The target is a DUF302 domain-containing protein from the fungus Candolleomyces, possibly a single domain of the full protein. Its binding site lies largely along one helix, with a neighboring helix and loops at the side.

Target sequence: MTFTKAIGYCPTQLISYATTASFAVVQGRLEEKIHKSESISTNVLAKIRQAQTADEIVQSIQNVTQGGDFMYFTEYVHGAWMRTLAGNPRIPATVAYTFGNPLIARPIFQEDITAGTFIPLRLIIEEVNAPDAAGTDVPCAKTTISYHLPSSLIPETSNQILKDQLFILDARVEKLVLDVIRETSNL

The starting binder, a 65-residue minibinder: MSRIVDLVEEELKKENRLPVSVPLSRRRLAERIRRALKRRFKGRGVRIGRILRDLDEYVIIVQKR

In silico complex, binder last:
């Protein structure tokens, strides 16, 4: 026998929010909040990979996040390839984002490196088509944003430090999502 | 000190779990808060977590059992 298998059970929760904000508005707000432009223009992921000191990594991350919680890693434009492969032009806009912060991840990985299976974090935004084959201009929810709750992705037998760390991360992700979807402008 | 602990006690009436955040420049304050929380809630079914570092702050999780 050259290998073994172990199975852990996680009480996984999928969180979904629906909003009347358009896909383009949600996408723009999300990309701003996770600093997509700065992450790309500074090439932060390459800088982290090439860094020779801890200070270089910290500085590269802080330069992108600018006091915020998260930075952009990558995205997957699922709507586009699904439309082509399925031959179905009605498949709505859908983008999955990978985002996070290595400075949050480091202490989490020190407790449990298998958190790397879900860190950096992932969320998906999807355009919602109006219900009805007869189609009218009567709008309802236009966009959903969904993610797995970070603390729900570890076994209940996990150590308490890890549970506490992921509870804090849960709150940071929810704040991000609420800031993106909330109609908060006061005039 | 007792004002901070009083605020935590009031929040626990509404929530089962909450973070208590302290700036990284105030490590000794975080330690004093944690000790005060442990004293206030001793024997009352409340867990006081270890001091965690999260980005630019210390965080203590306070949780009803």
């Amino acid at each position: 026998m050259t290998f073994t298998k172990a199975i852990g059970y996680c009480p996984t929760q999928l969180i979904s929010y629906a909003t009347t904000a358009s896909f383009a508005v949600v996408q723009g707000r999300l990309e701003e909040k996770i600093h997509k432009s700065e992450s790309i223009s500074t090439n932060v992921l390459a800088k982290i990979r090439q860094a020779q000191t801890a200070d270089e990594i910290v500085q590269s991350i802080q330069n992108v996040t600018q006091g915020g919680d998260f930075m952009y890693f990558t995205e997957y434009v699922h709507g586009a390839w699904m439309r082509t492969l399925a031959g179905n032009p009605r498949i709505p806009a859908t983008v999955a984002y990978t985002f996070g912060n290595p400075l949050i991840a480091r202490p989490i990985f020190q407790e449990d490196i298998t958190a790397g299976t879900f860190i950096p974090l992932r969320l998906i935004i999807e355009e919602v088509n109006a219900p009805d084959a007869a189609g009218t201009d009567v709008p309802c929810a236009k966009t959903t944003i969904s993610y797995h709750l970070p603390s729900s992705l570890i076994p209940e037998t996990s150590n308490q430090i890890l549970k506490d760390q992921l509870f804090i991360l849960d709150a940071r992700v929810e704040k991000l999502v609420l800031d993106v979807i909330r109609e908060t402008s006061n005039l | 000190m007792s004002r901070i602990v009083d605020l935590v006690e009031e929040e626990l009436k509404k929530e089962n779990r909450l973070p208590v955040s302290v700036p990284l420049s105030r490590r000794r304050l975080a330690e004093r808060i944690r000790r005060a929380l442990k004293r206030r809630f001793k024997g009352r079914g409340v867990r006081i977590g270890r001091i965690l570092r999260d980005l630019d702050e210390y965080v203590i999780i306070v949780q009803k059992r």

The main target helix presents hydrophobic F167 and I168 between acidic D164 and basic R172, with L103 and I104 nearby. The binder faces this surface with four strands and their loops. No binding was measured: every structure and effect described here is a computed prediction. Each mutant is compared with the template, the best design up to that point.

## Mutant 1: V59L

V59L is predicted to bind far worse. In the template, V59 on the binder's fourth strand rests against target I168. With leucine, the complex cannot be modelled reliably, so there are no new contacts to read. Valine branches close to the backbone and suits strands, and the longer leucine may simply not fit.

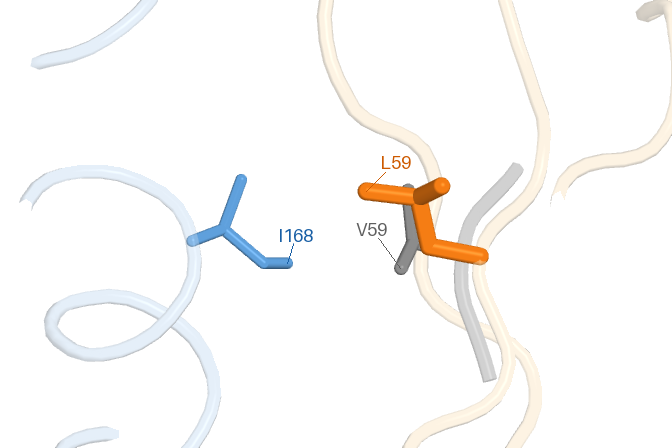
V59L near target I168, with the old side chain in gray, the new one in orange and target residues in blue. These views use one predicted model apiece and draw its polar contacts as dashes; the text goes by what most predictions agree on, which may be fewer bonds.

## Mutant 2: D54W and E57Y

D54W with E57Y ranks about the same as the template. On the third strand, binder D54 touches target I168 and forms a salt bridge with R172. Tryptophan gives up that charge pair but spreads across target I104, I168, L169 and R172. Binder position 57 only grazes R172 either way, and binder L55 loses its contact with that arginine. The gains and losses may cancel.

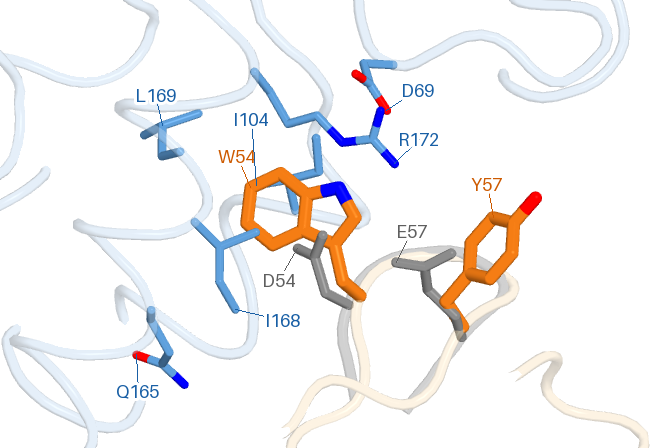
D54W and E57Y with target I104, I168, L169 and R172.

## Mutant 3: P19F

P19F is expected to enhance affinity. Binder P19, on the first strand, hardly reaches target F167, whereas phenylalanine lies against F167, I168 and A171. Covering this hydrophobic patch probably outweighs the contact lost between binder I61 and target I168. This mutant becomes the template.

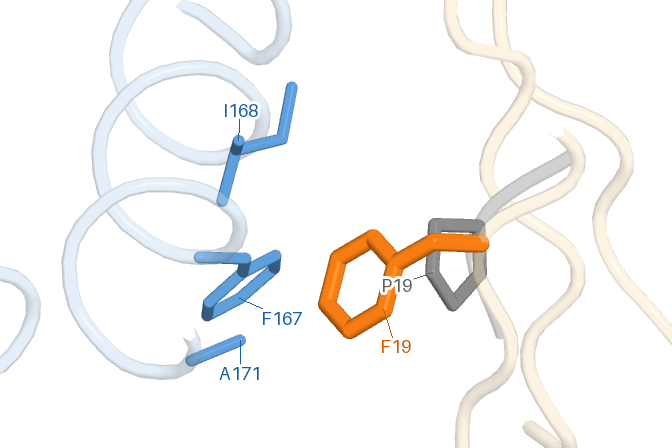
P19F with target F167, I168 and A171.

## Mutant 4: F19L and D54F

Together, F19L and D54F are predicted to stabilize the complex. Leucine at binder position 19 keeps only the contact with target I168. Meanwhile F54 trades the aspartate's salt bridge for contact with target I104, I168, L169 and R172, and binder L52 and L55 gain contacts with target I168 and D69, respectively. The broader coverage at 54 is a plausible source of the gain, though the pair does not separate the effects. Both replacements enter the template.

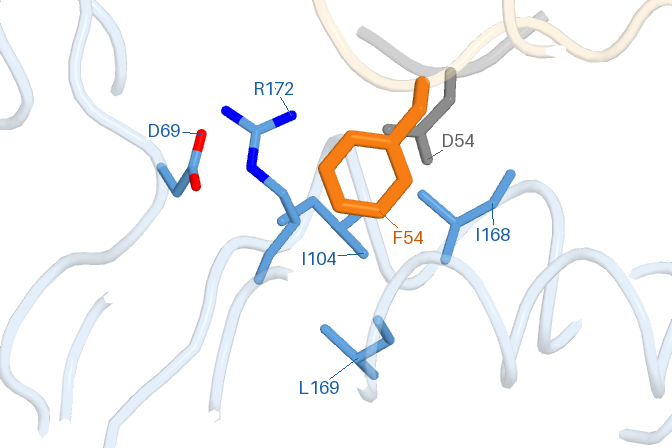
D54F with target I104, I168, L169 and R172.

## Mutant 5: R17M and E57W

The combination of R17M and E57W ranks worse. Methionine lies against target F167, as binder R17 does. In this template, binder E57 forms a salt bridge with target R172, and tryptophan makes no lasting contact in its place. Losing the charge pair may explain the drop, although methionine could contribute.

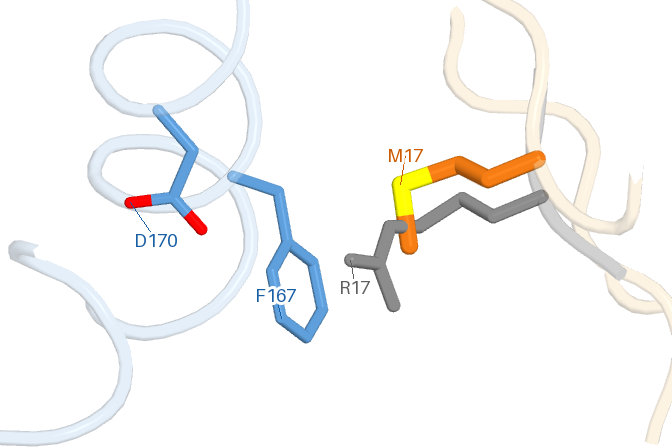
R17M with target F167 and D170.

## Mutant 6: L19F and L24K

L19F with L24K is predicted to bind better. Restoring phenylalanine at binder position 19 recovers the contacts with target F167 and A171 while keeping I168. Position 24 sits in a binder loop and engages the target as neither leucine nor lysine. The contacts point to the ring, but an indirect effect of lysine cannot be excluded. The template now carries F19, K24 and F54.

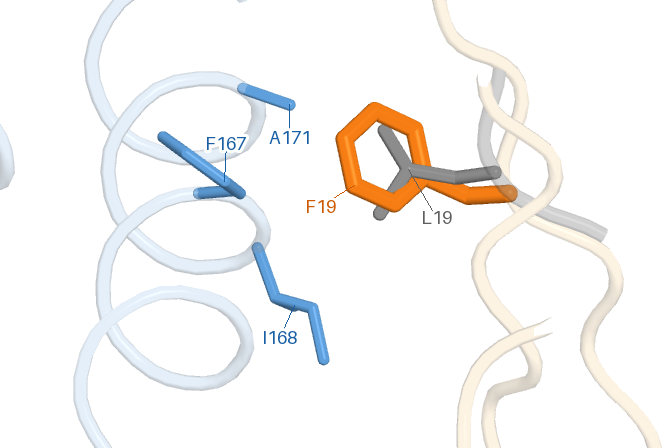
L19F with target F167, I168 and A171.

## Mutant 7: F19S and F54D

Combining F19S and F54D is expected to reduce affinity sharply. Serine loses the hold that binder F19 has on target F167, I168 and A171. Aspartate at 54 regains the salt bridge with target R172 but no longer reaches I104, and binder R17 pairs with target D170. These charge pairs appear to be poor compensation for two aromatic rings.

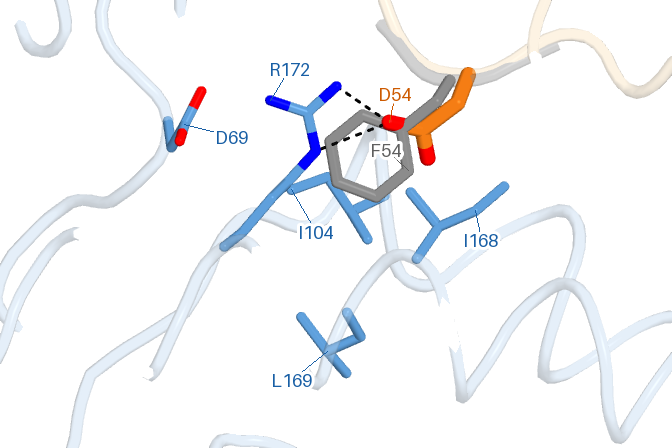
F54D with target I104, I168, L169 and R172.

## Mutant 8: S21V and V59M

S21V plus V59M is expected to hurt binding. Binder S21, on the first strand, brushes target R172, and valine loses even that. Methionine at 59 still touches target I168, but binder I61 no longer does. As with leucine, a longer side chain at 59 may crowd the site, though S21V could share the cost.

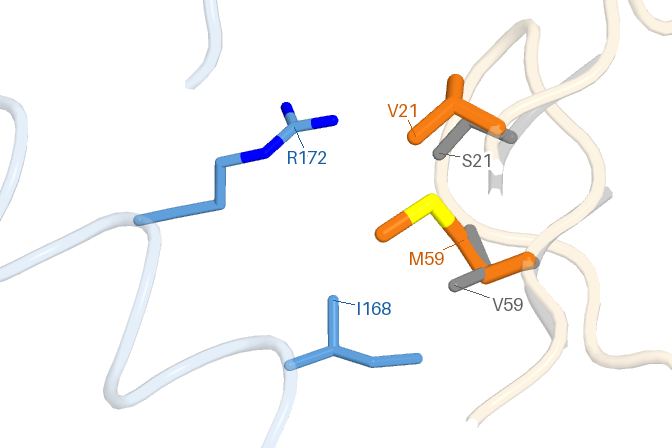
V59M and S21V with target I168 and R172.

## Mutant 9: I61G and Q63N

The mutant carrying I61G and Q63N ranks worse. Binder I61, on the fourth strand, sits against target D164, F167 and I168, and glycine removes that packing. Binder position 63 is only marginally in touch with F167 before and after. The gap at 61 is the likelier cause, and glycine's flexibility may also weaken the strand.

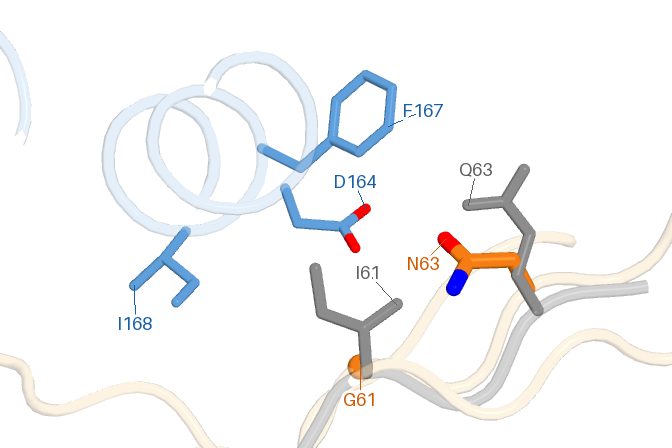
I61G and Q63N with target D164, F167 and I168.

## Mutant 10: L55F

L55F is predicted to leave affinity essentially unchanged. From its loop, binder L55 touches target D69, L103 and I104. Phenylalanine keeps L103 and I104 and exchanges D69 for the target's I61, Q62 and N101. Hydrogen bonds appear from binder S21 to target R172 and from the binder R53 backbone to target Q165, but binder E57 comes close to the like-charged target D69. More contacts need not mean a better design, and the template keeps leucine.

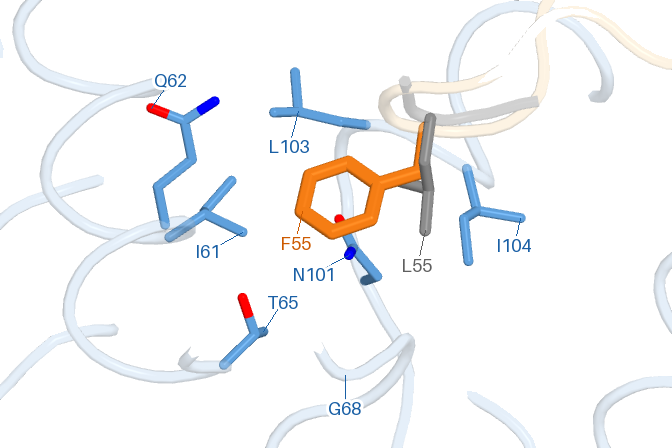
L55F with target I61, Q62, N101, L103 and I104.

## Mutant 11: R47W and I61M

R47W with I61M is predicted to destabilize the complex greatly. On the second strand, binder R47 lies against target Q160 and forms a salt bridge with D164; tryptophan does neither. Methionine at 61 retains target F167 but loses D164 and I168, and binder E57 approaches target D69. Both positions let go of D164, which suggests that this end of the helix is less well held.

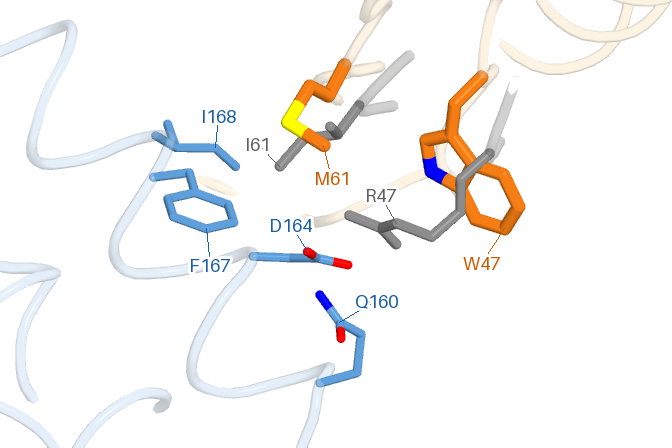
I61M and R47W with target Q160, D164, F167 and I168.

## Mutant 12: R50F

R50F ranks far worse. Binder R50, in a loop, only skims target I161 in the template, and phenylalanine finds no stable partner, so the direct contacts explain little. Nearby, binder I51 takes over target D164 and I168 from binder L52, binder I61 loses target F167, and binder R53 nears the like-charged target R106. The replacement seems to shift the adjoining strand.

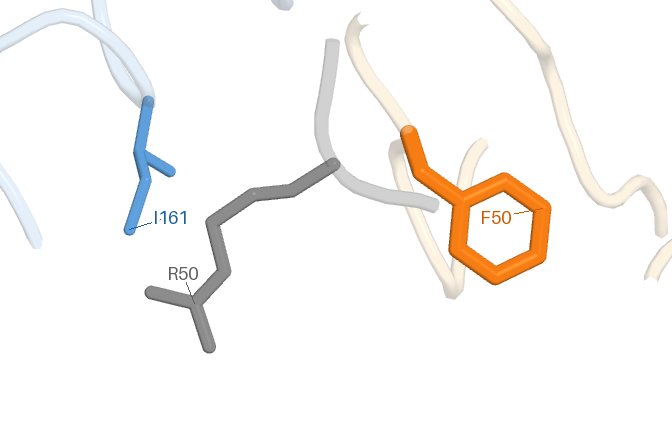
R50F near target I161.

## Mutant 13: F19P and F54D

F19P and F54D, which restore the starting residues, are expected to hurt binding badly. Proline leaves only a glancing contact with target F167. Aspartate pairs with target R172 but gives up I104, while binder E57 loses its own bridge to R172. Binder L52 loses target I168, and binder L55 swaps target D69 for R172. Since K24 remains, the lysine alone evidently cannot sustain the template's advantage.

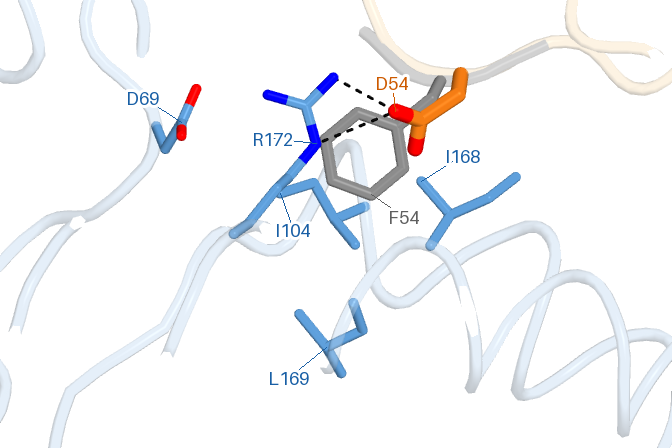
F54D with target I104, I168, L169 and R172.

## Mutant 14: R17A and V59E

With R17A and V59E, the design is predicted to bind much worse. The binder adopts a different pose, in which position 17 touches target K175 instead of F167, and position 59 leaves target I168 for a salt bridge with R172. A charge is probably unwelcome against hydrophobic I168, though shortening R17 may also contribute.

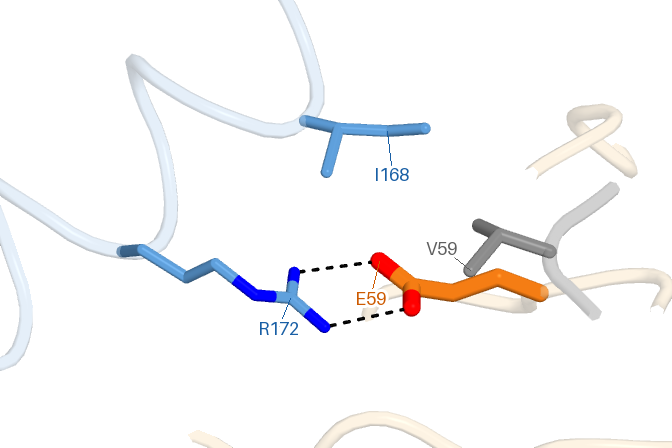
V59E with target I168 and R172.

## Mutant 15: L55A and E57N

L55A with E57N is expected to reduce affinity greatly. Alanine at binder position 55 still touches target I104 but falls short of D69 and L103. Neutral asparagine at 57 loses the salt bridge with target R172. Hydrophobic packing and a charge pair disappear together, so their shares of the loss are unknown.

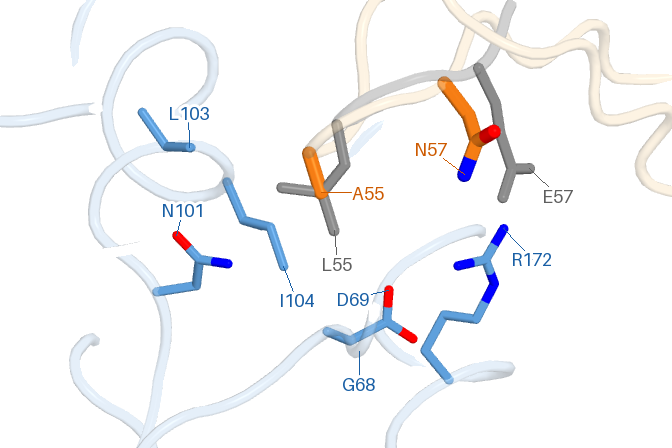
L55A and E57N with target D69, L103, I104 and R172.

## Mutant 16: F54M and L55M

The pair F54M and L55M ranks far worse. Binder M54 keeps target I104 and I168 but loses R172, while binder M55 keeps target L103 and I104 but loses D69. Hydrophobicity alone appears insufficient. A flat ring can lie against arginine, and flexible methionines may fill this surface less snugly.

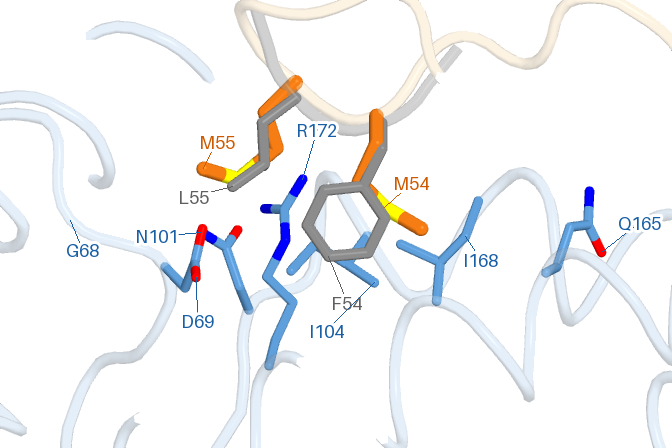
L55M and F54M with target D69, I104, I168 and R172.

## Mutant 17: R17M and I61K

R17M with I61K is predicted to destabilize the complex strongly. Methionine again preserves the contact with target F167. Binder K61 abandons target F167 and I168 to pair with D164, while binder R47 loses both that aspartate and Q160. The hydrogen bonds seen with L55F reappear, as does the unfavorable approach of binder E57 to target D69. Lysine seems to sacrifice packing merely to displace an existing salt bridge.

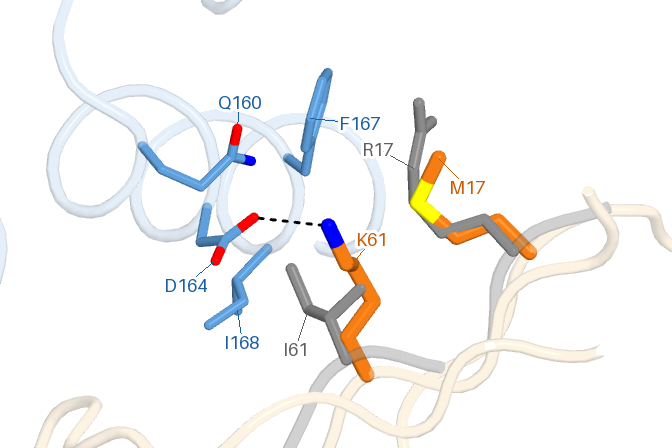
I61K and R17M with target Q160, D164, F167 and I168.

## The final design

The best design is mutant 6, which differs from the start by P19F, L24K and D54F. It ranks far better than the starting binder, and its interface is predicted with confidence.

Final sequence: MSRIVDLVEEELKKENRLFVSVPKSRRRLAERIRRALKRRFKGRGVRIGRILRFLDEYVIIVQKR

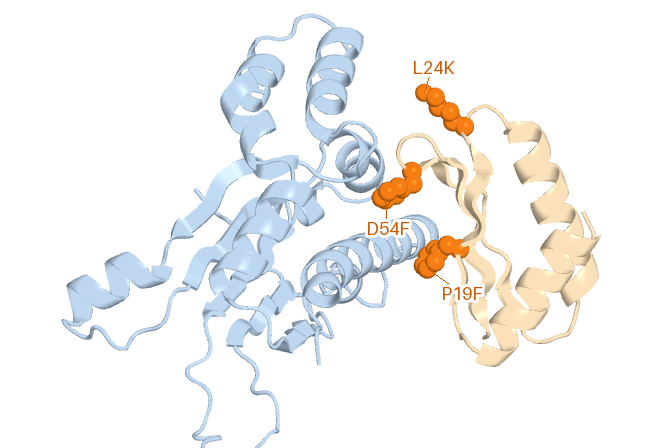
The whole final complex, with the target in pale blue, the binder in pale orange and side chains that differ from the start as orange spheres.

The predictions favor a binder that encloses target F167 and I168 in well-fitted hydrophobic side chains. Phenylalanine at binder position 19 covers both and reaches A171, while phenylalanine at 54 spans target I104, I168 and R172. Between them, the preferred residues are compact valine at 59 and isoleucine at 61, with binder L52 also against I168 and R17 against F167. Binder position 55 suits leucine or phenylalanine over target L103 and I104.

The favored charges flank this core, with binder R47 paired to target D164 and binder E57 to target R172, although these were changed only alongside other residues. Binder R50 is worth keeping despite its faint direct contact. The predictions argue against lengthening V59, placing charges at 59 or 61, removing both aromatic rings, or switching both 54 and 55 to methionine. At this site, a new salt bridge is not expected to repay the loss of hydrophobic packing.